# Side-chain changes in a minibinder against a GIY-YIG nuclease family protein

The target was a GIY-YIG nuclease family protein from Chloroflexota.

Target sequence: MTFPEASKGSYLLLLQLEAPSRLTIGRLGTFDFPQGWLVYTGSALGSGGLRGRLKHHLAPVKKSHWHVDYLRQAAVCREVWYAVGDVSFEHDWAATLLKLPDASIPVARFGASDCRCPTHLVAFADRPQIDAFNALAEIKVQGWLVSWIAPQRSQRPRRKNQRKVAKDAKHSFKGSPEP

Starting binder sequence: MTLKEAIEIGKGSKNWTKEQRKEEKKKLKKILEELKERYSDLDRLDDEEWEFYLTYAEIFDDD

Structure prediction before any mutation:
């Protein structure tokens, strides 16, 4: 799966946790996470931009090296919110998340080892809504739905009737409108 | 070895001999473990640390 925007920017991962989970986050410790949604924010100002950073964070986890990798063993990323820019928006967005209704902090200082934010991971019982976030955010985000569609295919054929080939049914990235 | 040196060495990885691959991967893995000790596994990397991690991940994807 390839994120369509390659520019430098900042992002939020909306991860769904479908059951309460007790997770060990590397050497950070073991924590209880309620069923619901976990929103992690970060920046992609280095090499590869948004596409490069999100390629890693959306790929299947083979080995857990990042704190967020341990979350992704149990939670599934369903949506990415993002904005292009050469400066980090992640600290402002972490603060914005904490202003949304029913925000909670399952792990103090998650993702915040180099800043003074209380956390870069905020939990919610219900899926956060992009319009509610944008109503509070100084820098607005665009949404991109994550989907897994069997990308293979190709070609493949052979049996008589499988022309359902169908085109591979793949979740298309919603185009970004330009302001 | 500095992160800049490790990044530059890693960019040449497709041209490594079998012996270089063994030795250079060992050095890169040591650097990653030092970052993980500093952060209690990876947390937030600055831009140079992130570039190193991308170099590491590309080299070790074949594992």
């Amino acid at each position: 799966m390839t994120f369509p925007e390659a520019s430098k920017g900042s992002y939020l991962l909306l991860l769904q946790l479908e059951a309460p989970s007790r997770l060990t986050i590397g050497r950070l410790g073991t924590f209880d996470f309620p069923q619901g949604w976990l929103v992690y924010t970060g920046s992609a100002l280095g090499s590869g931009g948004l596409r490069g950073r999100l390629k890693h964070h959306l790929a299947p986890v083979k080995k857990s090296h990042w704190h967020v990798d341990y979350l992704r063993q149990a939670a599934v990323c369903r949506e990415v919110w993002y904005a292009v820019g050469d400066v980090s928006f992640e600290h402002d967005w972490a603060a914005t998340l904490l202003k949304l209704p029913d925000a909670s902090i399952p792990v103090a200082r998650f993702g915040a080892s180099d800043c003074r934010c209380p956390t870069h991971l905020v939990a919610f019982a219900d899926r956060p809504q992009i319009d509610a976030f944008n109503a509070l955010a100084e820098i607005k985000v665009q949404g991109w739905l994550v989907s897994w569609i069997a990308p293979q295919r190709s070609q493949r054929p052979r049996r008589k009737n499988q022309r359902k080939v169908a085109k591979d049914a793949k979740h298309s990235f919603k185009g970004s409108p330009e302001p | 070895m500095t992160l800049k040196e490790a990044i530059e060495i890693g960019k040449g990885s497709k041209n490594w001999t079998k012996e270089q691959r063994k030795e250079e991967k060992k050095k890169l893995k040591k650097i990653l473990e030092e970052l993980k000790e500093r952060y209690s596994d990876l947390d937030r990397l600055d831009d140079e640390e992130w570039e190193f991690y991308l170099t590491y991940a590309e080299i070790f994807d074949d594992d």

All structures and binding outcomes described here were predicted by computer, and none was measured.

## The binder loop and the helix that follows it

The first design applied Ser40Pro/Asp47Asn to the starting binder, which served as the template until a better design replaced it. Ser40, in the binder's loop, had a backbone hydrogen bond with target His67, and Asp47, in the following helix, lay against target Gly46. The predicted verdict was an impaired binder. No reliable bound structure emerged. Proline may have distorted the loop, but its effect could not be separated from the loss of charge at position 47.

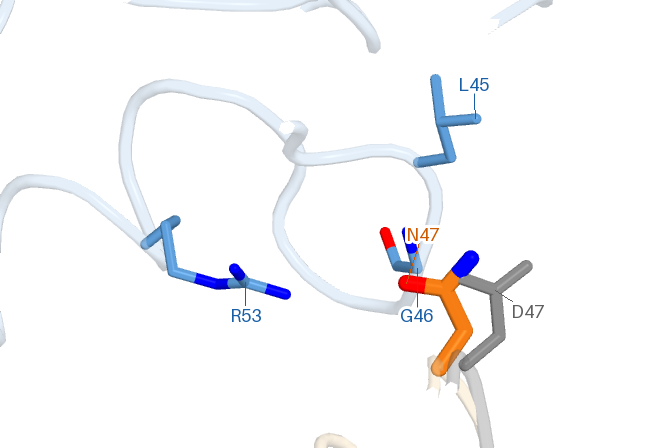
Asp47Asn with target Leu45, Gly46 and Arg53, showing the old side chain in gray, the new one in orange and target residues in blue. Throughout, dashed lines are the polar contacts of just the one model drawn; the text counts only contacts that most of the models share.

Leu42His changed a loop residue that rested on target His65 and Trp66 and formed backbone hydrogen bonds with target His65 and His67. Predicted target engagement was reduced relative to the template. The variant could not be placed with confidence. A polar imidazole probably suited this aromatic surface less well than leucine did.

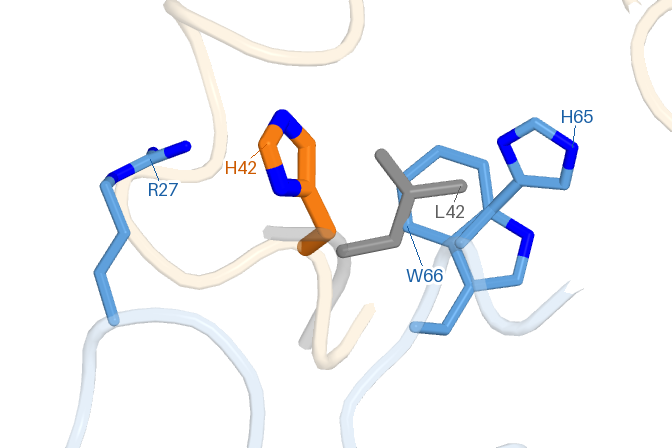
Leu42His with target Arg27, His65 and Trp66.

Tyr53Phe removed the hydroxyl from a helical residue lying against target His56, His65 and Trp66. The modelled grip neither tightened nor loosened, and the template was retained. Phenylalanine met the same residues, suggesting that the ring supplied the useful contact. Binder Asp47 and Glu51 lost touch with target Gly46 and Ser47, respectively, at no evident cost.

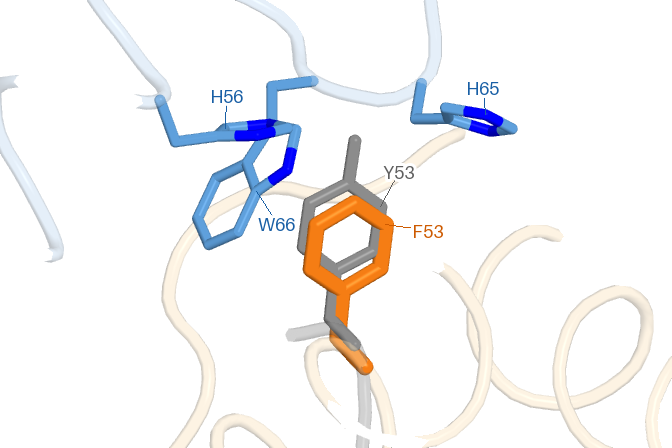
Tyr53Phe with target His56, His65 and Trp66.

Arg44Phe replaced a loop arginine that contacted target Gly111 and formed salt bridges with target Glu90 and Asp114. It left a weaker predicted binder. The binding mode became uncertain, plausibly because a neutral ring could not pair with these carboxylates.

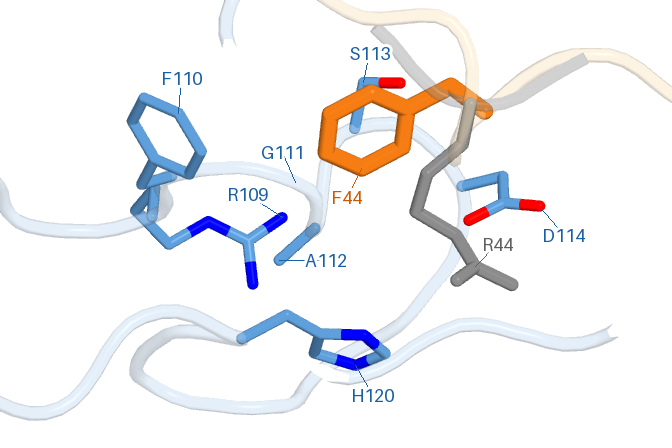
Arg44Phe with target residues 109 to 114 and His120.

The next design, Leu45Ser, shortened a loop side chain that leaned on target Trp66. With serine swapped in, the binder was expected to bind more weakly. No dependable complex was obtained. Serine likely offered too little nonpolar surface to cover the indole ring.

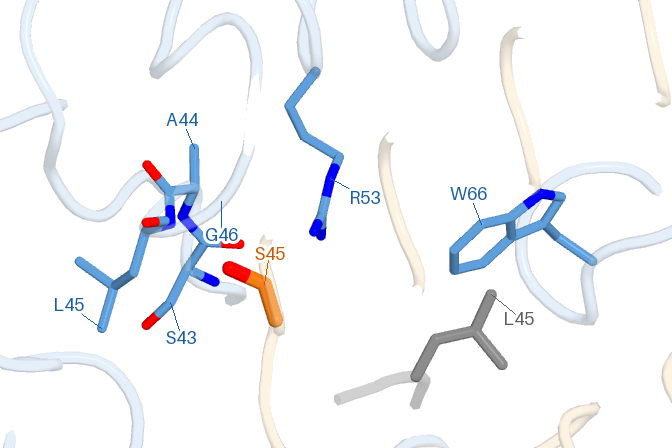
Leu45Ser with target residues 43 to 46, Arg53 and Trp66.

## The target's strands and its His65–Trp66 surface

Asp43Glu lengthened an acidic loop residue by one methylene. The aspartate touched target His67 and hydrogen-bonded to the backbone of target Gly111 and to both the backbone and side chain of Ser113. Predicted affinity went up sharply, and this design became the template.

The binder shifted on the target. Glu43 now hydrogen-bonded to target Tyr11 and Tyr40 and lay along Tyr40, Gly42 and Ser43, all in strands. Binder Leu32 gained contact with target Trp66, and Lys36 settled against target His65 and Trp66. Binder Ser40 lost its bond to target His67, and Asp41 left target Arg27. The extra length apparently let the carboxylate reach the tyrosine hydroxyls, although the repositioning may also have contributed.

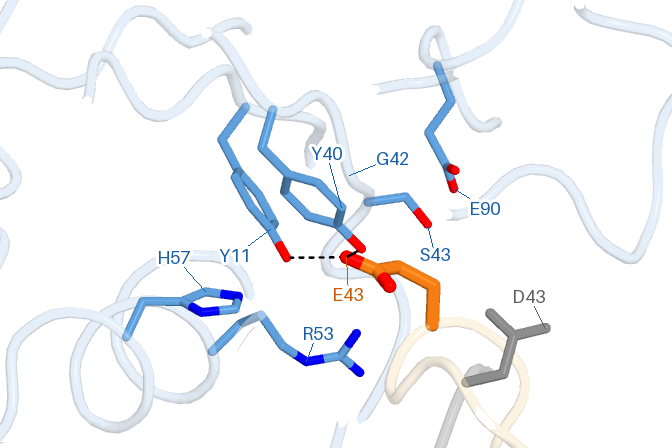
Asp43Glu with target Tyr11, Tyr40, Gly42, Ser43, Arg53, His57 and Glu90.

Lys36Ile altered the helix preceding the loop, where the lysine lay across target His65 and Trp66 and hydrogen-bonded to His65. The computed verdict was an impaired binder. Isoleucine still touched both rings but made no hydrogen bond. A short, β-branched, nonpolar side chain may have fitted this helical site less well than the long, flexible lysine.

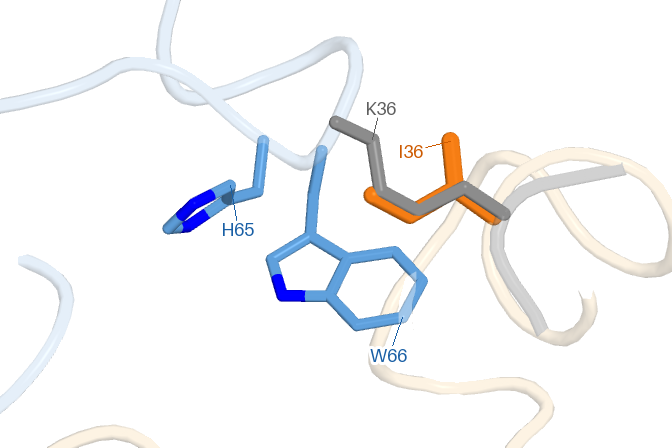
Lys36Ile with target His65 and Trp66.

Leu32Met lay one turn earlier in that helix, where the leucine also contacted target His65 and Trp66. Predicted engagement improved, and the change was carried into the template. Methionine kept both partners, perhaps conforming better to the rings because it is unbranched. Binder Leu35 reached target Trp66, while Glu43 added a hydrogen bond to target His57 and closer contact with Tyr11.

Binder Leu42 lost contact with target Arg53, and the hydrogen bonds from Trp50 to the target Ser47 backbone and from Lys36 to target His65 disappeared. The lysine's hydrogen bond therefore seemed dispensable.

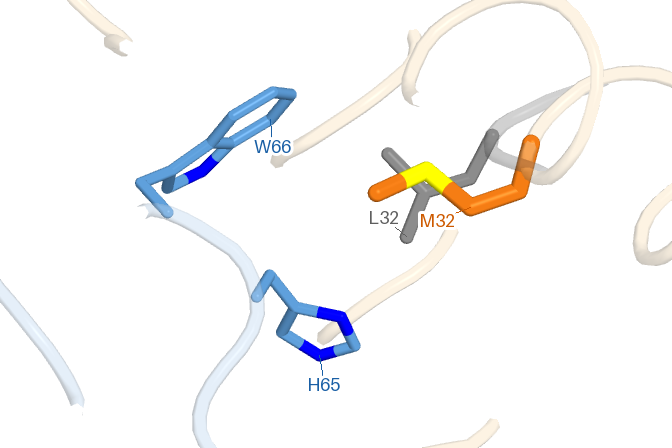
Leu32Met with target His65 and Trp66.

## Binder loop residues 43 to 46

Asp46Tyr placed an aromatic ring at a loop position that only grazed target Arg53. The predicted grip loosened greatly. Tyrosine found no consistent partner, binder Leu35 parted from target Trp66, and binder Asp47 left target Gly46 and Ser47. So little direct contact did not explain so large a loss; the aspartate may have supported the loop's shape or the start of the next helix.

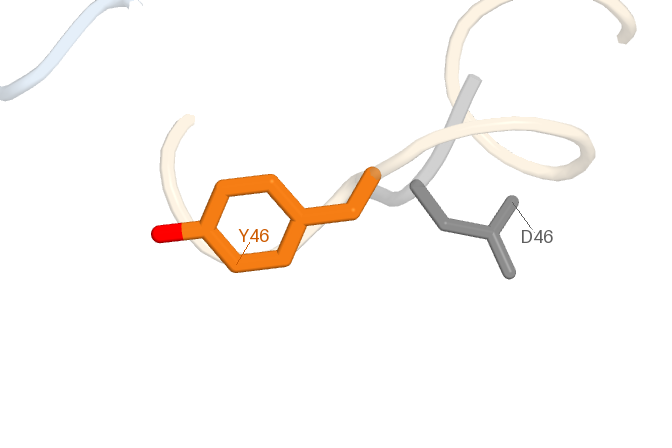
Asp46Tyr, with no target residue near enough to be drawn.

Leu45Trp enlarged the residue that rested on target Trp66 and, in this template, had a backbone hydrogen bond with target Arg53. It left a much weaker predicted binder. The variant had no well-defined position on the target. Together with the serine result, this suggested a site suited to a medium-sized nonpolar side chain, with little room for an indole.

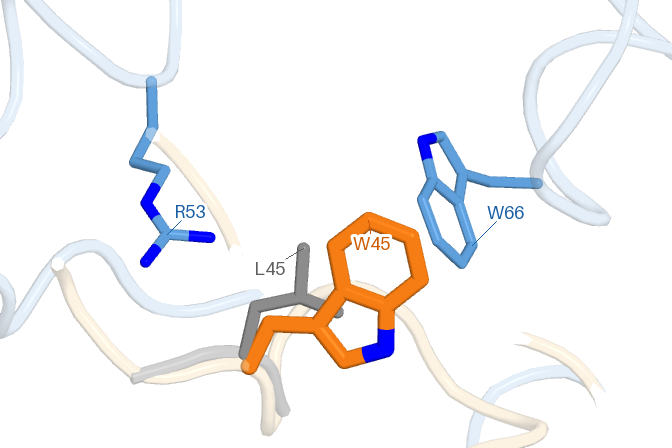
Leu45Trp with target Arg53 and Trp66.

Arg44Lys kept the positive charge of the residue bridging target Glu90 and Asp114. Swapping in lysine gave far weaker predicted binding. No trustworthy complex resulted, so charge alone seemed insufficient. Arginine's longer reach and broad guanidinium group, which both lysine and phenylalanine lack, probably let it engage the two carboxylates together.

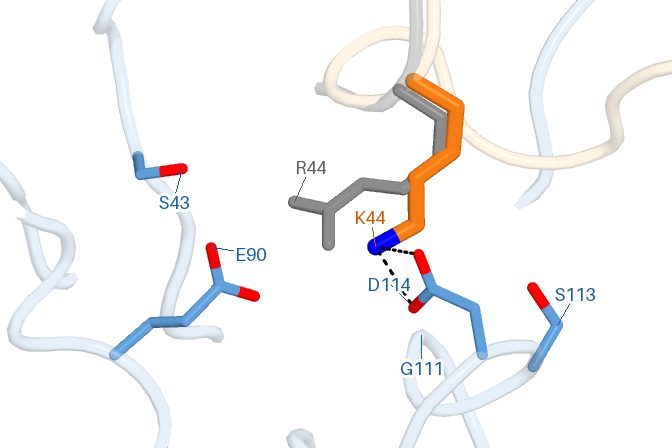
Arg44Lys with target Ser43, Glu90, Gly111, Ser113 and Asp114.

Glu43Leu replaced the glutamate that hydrogen-bonded to target Tyr11, Tyr40 and His57 and lay along Gly42 and Ser43. Predicted affinity went down steeply. The variant could not be docked reliably, most likely because leucine offered these polar groups no hydrogen-bonding partner.

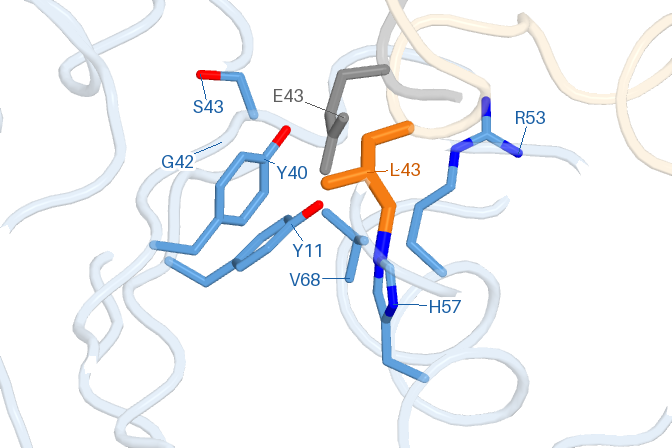
Glu43Leu with target Tyr11, Tyr40, Gly42, Ser43, Arg53, His57 and Val68.

## The binder helices and loop around target residues 65 to 67

Tyr39His/Tyr53Phe changed two binder tyrosines. Tyr39, in the loop, only brushed target Trp66, whereas Tyr53 lay against target His56, His65 and Trp66. The predicted verdict was an improved binder, and both changes entered the template.

Each new residue kept its predecessor's contacts. Binder Leu42 regained target Arg53, and Trp50 gained target Gly52 while losing His56. Binder Leu45 lost its backbone bond to target Arg53, and Asp47 left target Gly46. These small rearrangements did not clearly explain the gain. Tyr53Phe had been neutral on an earlier template, but His39 was never tested alone, so neither change could be credited.

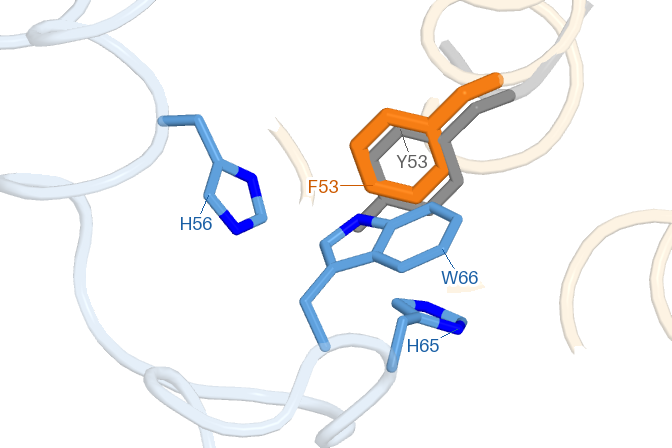
Tyr53Phe with target His56, His65 and Trp66.

Lys36Ile/His39Tyr replaced the lysine lying on target His65 and Trp66 and restored tyrosine at the position skimming Trp66. Modelled engagement was greatly reduced. Ile36 contacted only Trp66, and Tyr39 lightly touched target Trp66 and Ser113. Binder Met32 and Asp61 both left target His65, and Trp50 left target Gly52. Poorer coverage of His65 was a plausible cause, though the two changes could not be disentangled.

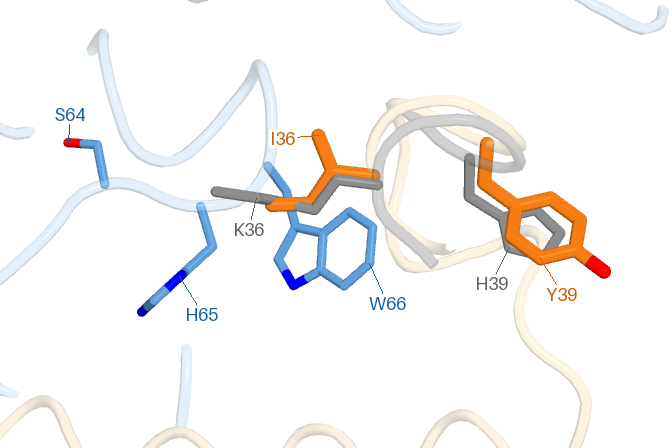
Lys36Ile/His39Tyr with target Ser64, His65 and Trp66.

Glu43Leu/Trp50Asp changed both the glutamate bonded to target Tyr11, Tyr40 and His57 and the helical tryptophan resting on target Gly52 and Arg53. The computed grip loosened severely. No credible bound structure was found. Glu43Leu alone had already caused a large predicted loss, so this design said little about position 50.

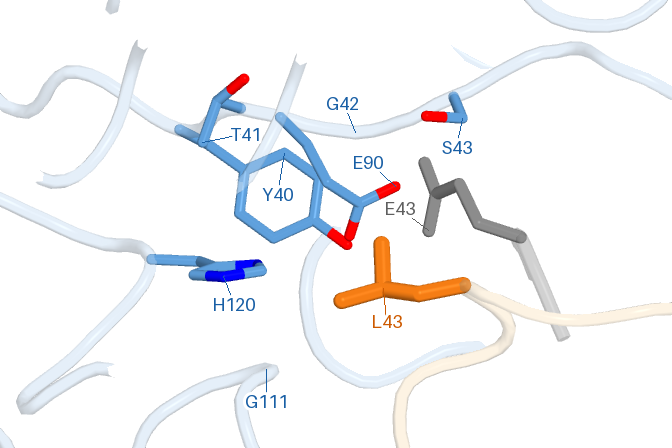
Glu43Leu with target Tyr40, Thr41, Gly42, Ser43, Glu90, Gly111 and His120.

Ser40Gly removed the side chain from a loop residue that, by this stage, touched target His67 and shared a backbone-to-backbone hydrogen bond with it. It left an about equally good predicted binder, and the template kept serine. Glycine preserved the backbone bond, and binder Asp41 added a hydrogen bond to His67. The main chain thus appeared to supply the useful interaction here.

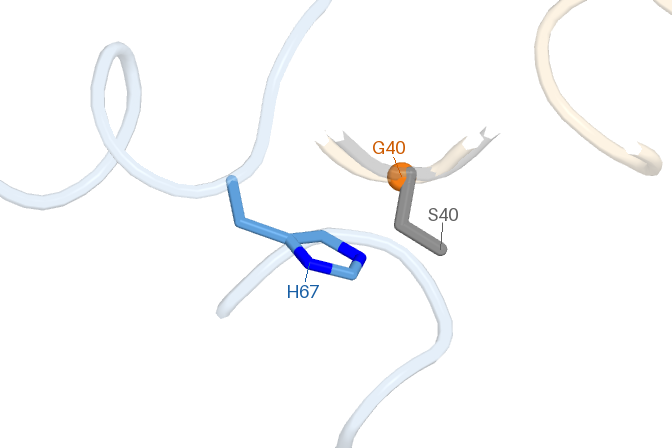
Ser40Gly with target His67.

Ser40Leu put a larger, nonpolar side chain on the same serine beside target His67. With leucine swapped in, predicted binding ended up much weaker. A backbone hydrogen bond to His67 survived, but binder Met32 lost target His65 and Trp50 lost target Gly52. Because glycine had been tolerated, added bulk seemed the likely problem, perhaps by altering how the loop seated the flanking helices.

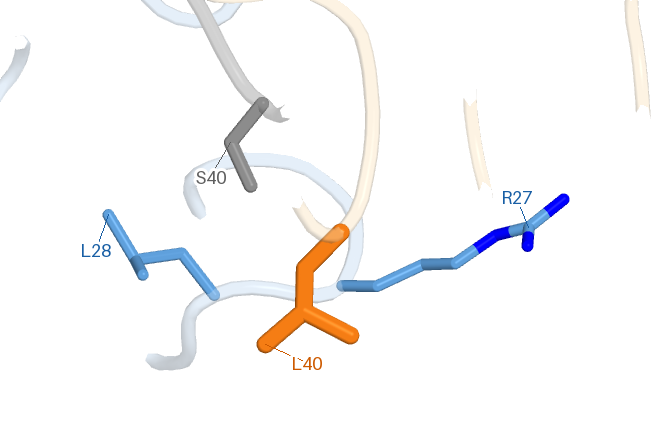
Ser40Leu with target Arg27 and Leu28.

Lys36Leu/Glu43Trp replaced the lysine on target His65 and Trp66 together with the glutamate bonded to target Tyr11, Tyr40 and His57. Predicted affinity went down markedly. The complex could not be modelled with confidence. A bulky indole was unlikely to reproduce the carboxylate's hydrogen bonds, although Leu36 may have shared responsibility.

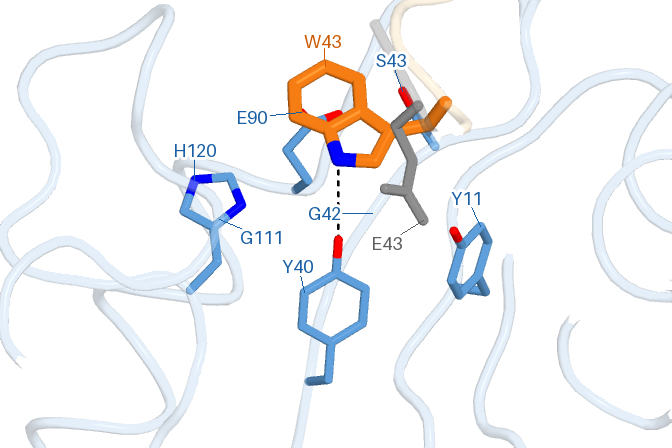
Glu43Trp with target Tyr11, Tyr40, Gly42, Ser43, Glu90, Gly111 and His120.

## The interface as a whole

The best design carried Leu32Met/Tyr39His/Asp43Glu/Tyr53Phe. It was predicted to bind far better than the starting binder, with a confidently modelled interface.

Final binder sequence: MTLKEAIEIGKGSKNWTKEQRKEEKKKLKKIMEELKERHSDLERLDDEEWEFFLTYAEIFDDD

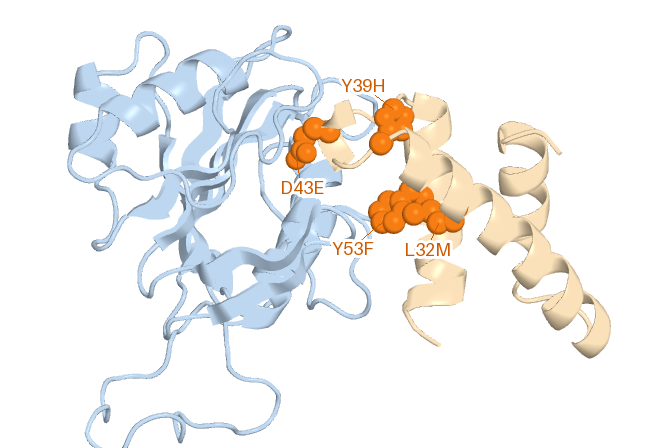
The final complex, with the target in pale blue, the binder in pale orange and side chains that differ from the start as orange spheres.

The predictions favored a binder loop with two precisely sized charged residues. Position 43 called for glutamate, which reached target Tyr11, Tyr40 and His57; aspartate did much less well, as did every design with leucine or tryptophan there. Position 44 called for arginine against target Glu90 and Asp114, and even lysine was a poor substitute.

Around target His65 and Trp66, the predictions favored long, flexible side chains, namely Met32 and Lys36, along with a medium-sized nonpolar Leu45 and an aromatic ring at position 53. Leu42 covered target Arg53, His56, His57 and Trp66 in the final model, and histidine had been unfavorable at that position. Position 40 was best kept small, as serine or glycine, with its backbone bonded to target His67. His39 was favored as part of a pair with Phe53. Binder Trp50 against target Gly52 and Arg53, and the salt bridges from binder Glu37 to target Arg27 and Asp62 to target Lys62, were not tested individually.

Beyond keeping Glu43 and Arg44, the predictions argued for avoiding isoleucine at position 36, bulk at position 40, a much smaller or larger residue at position 45, and tyrosine in place of Asp46, despite how little that residue touched the target.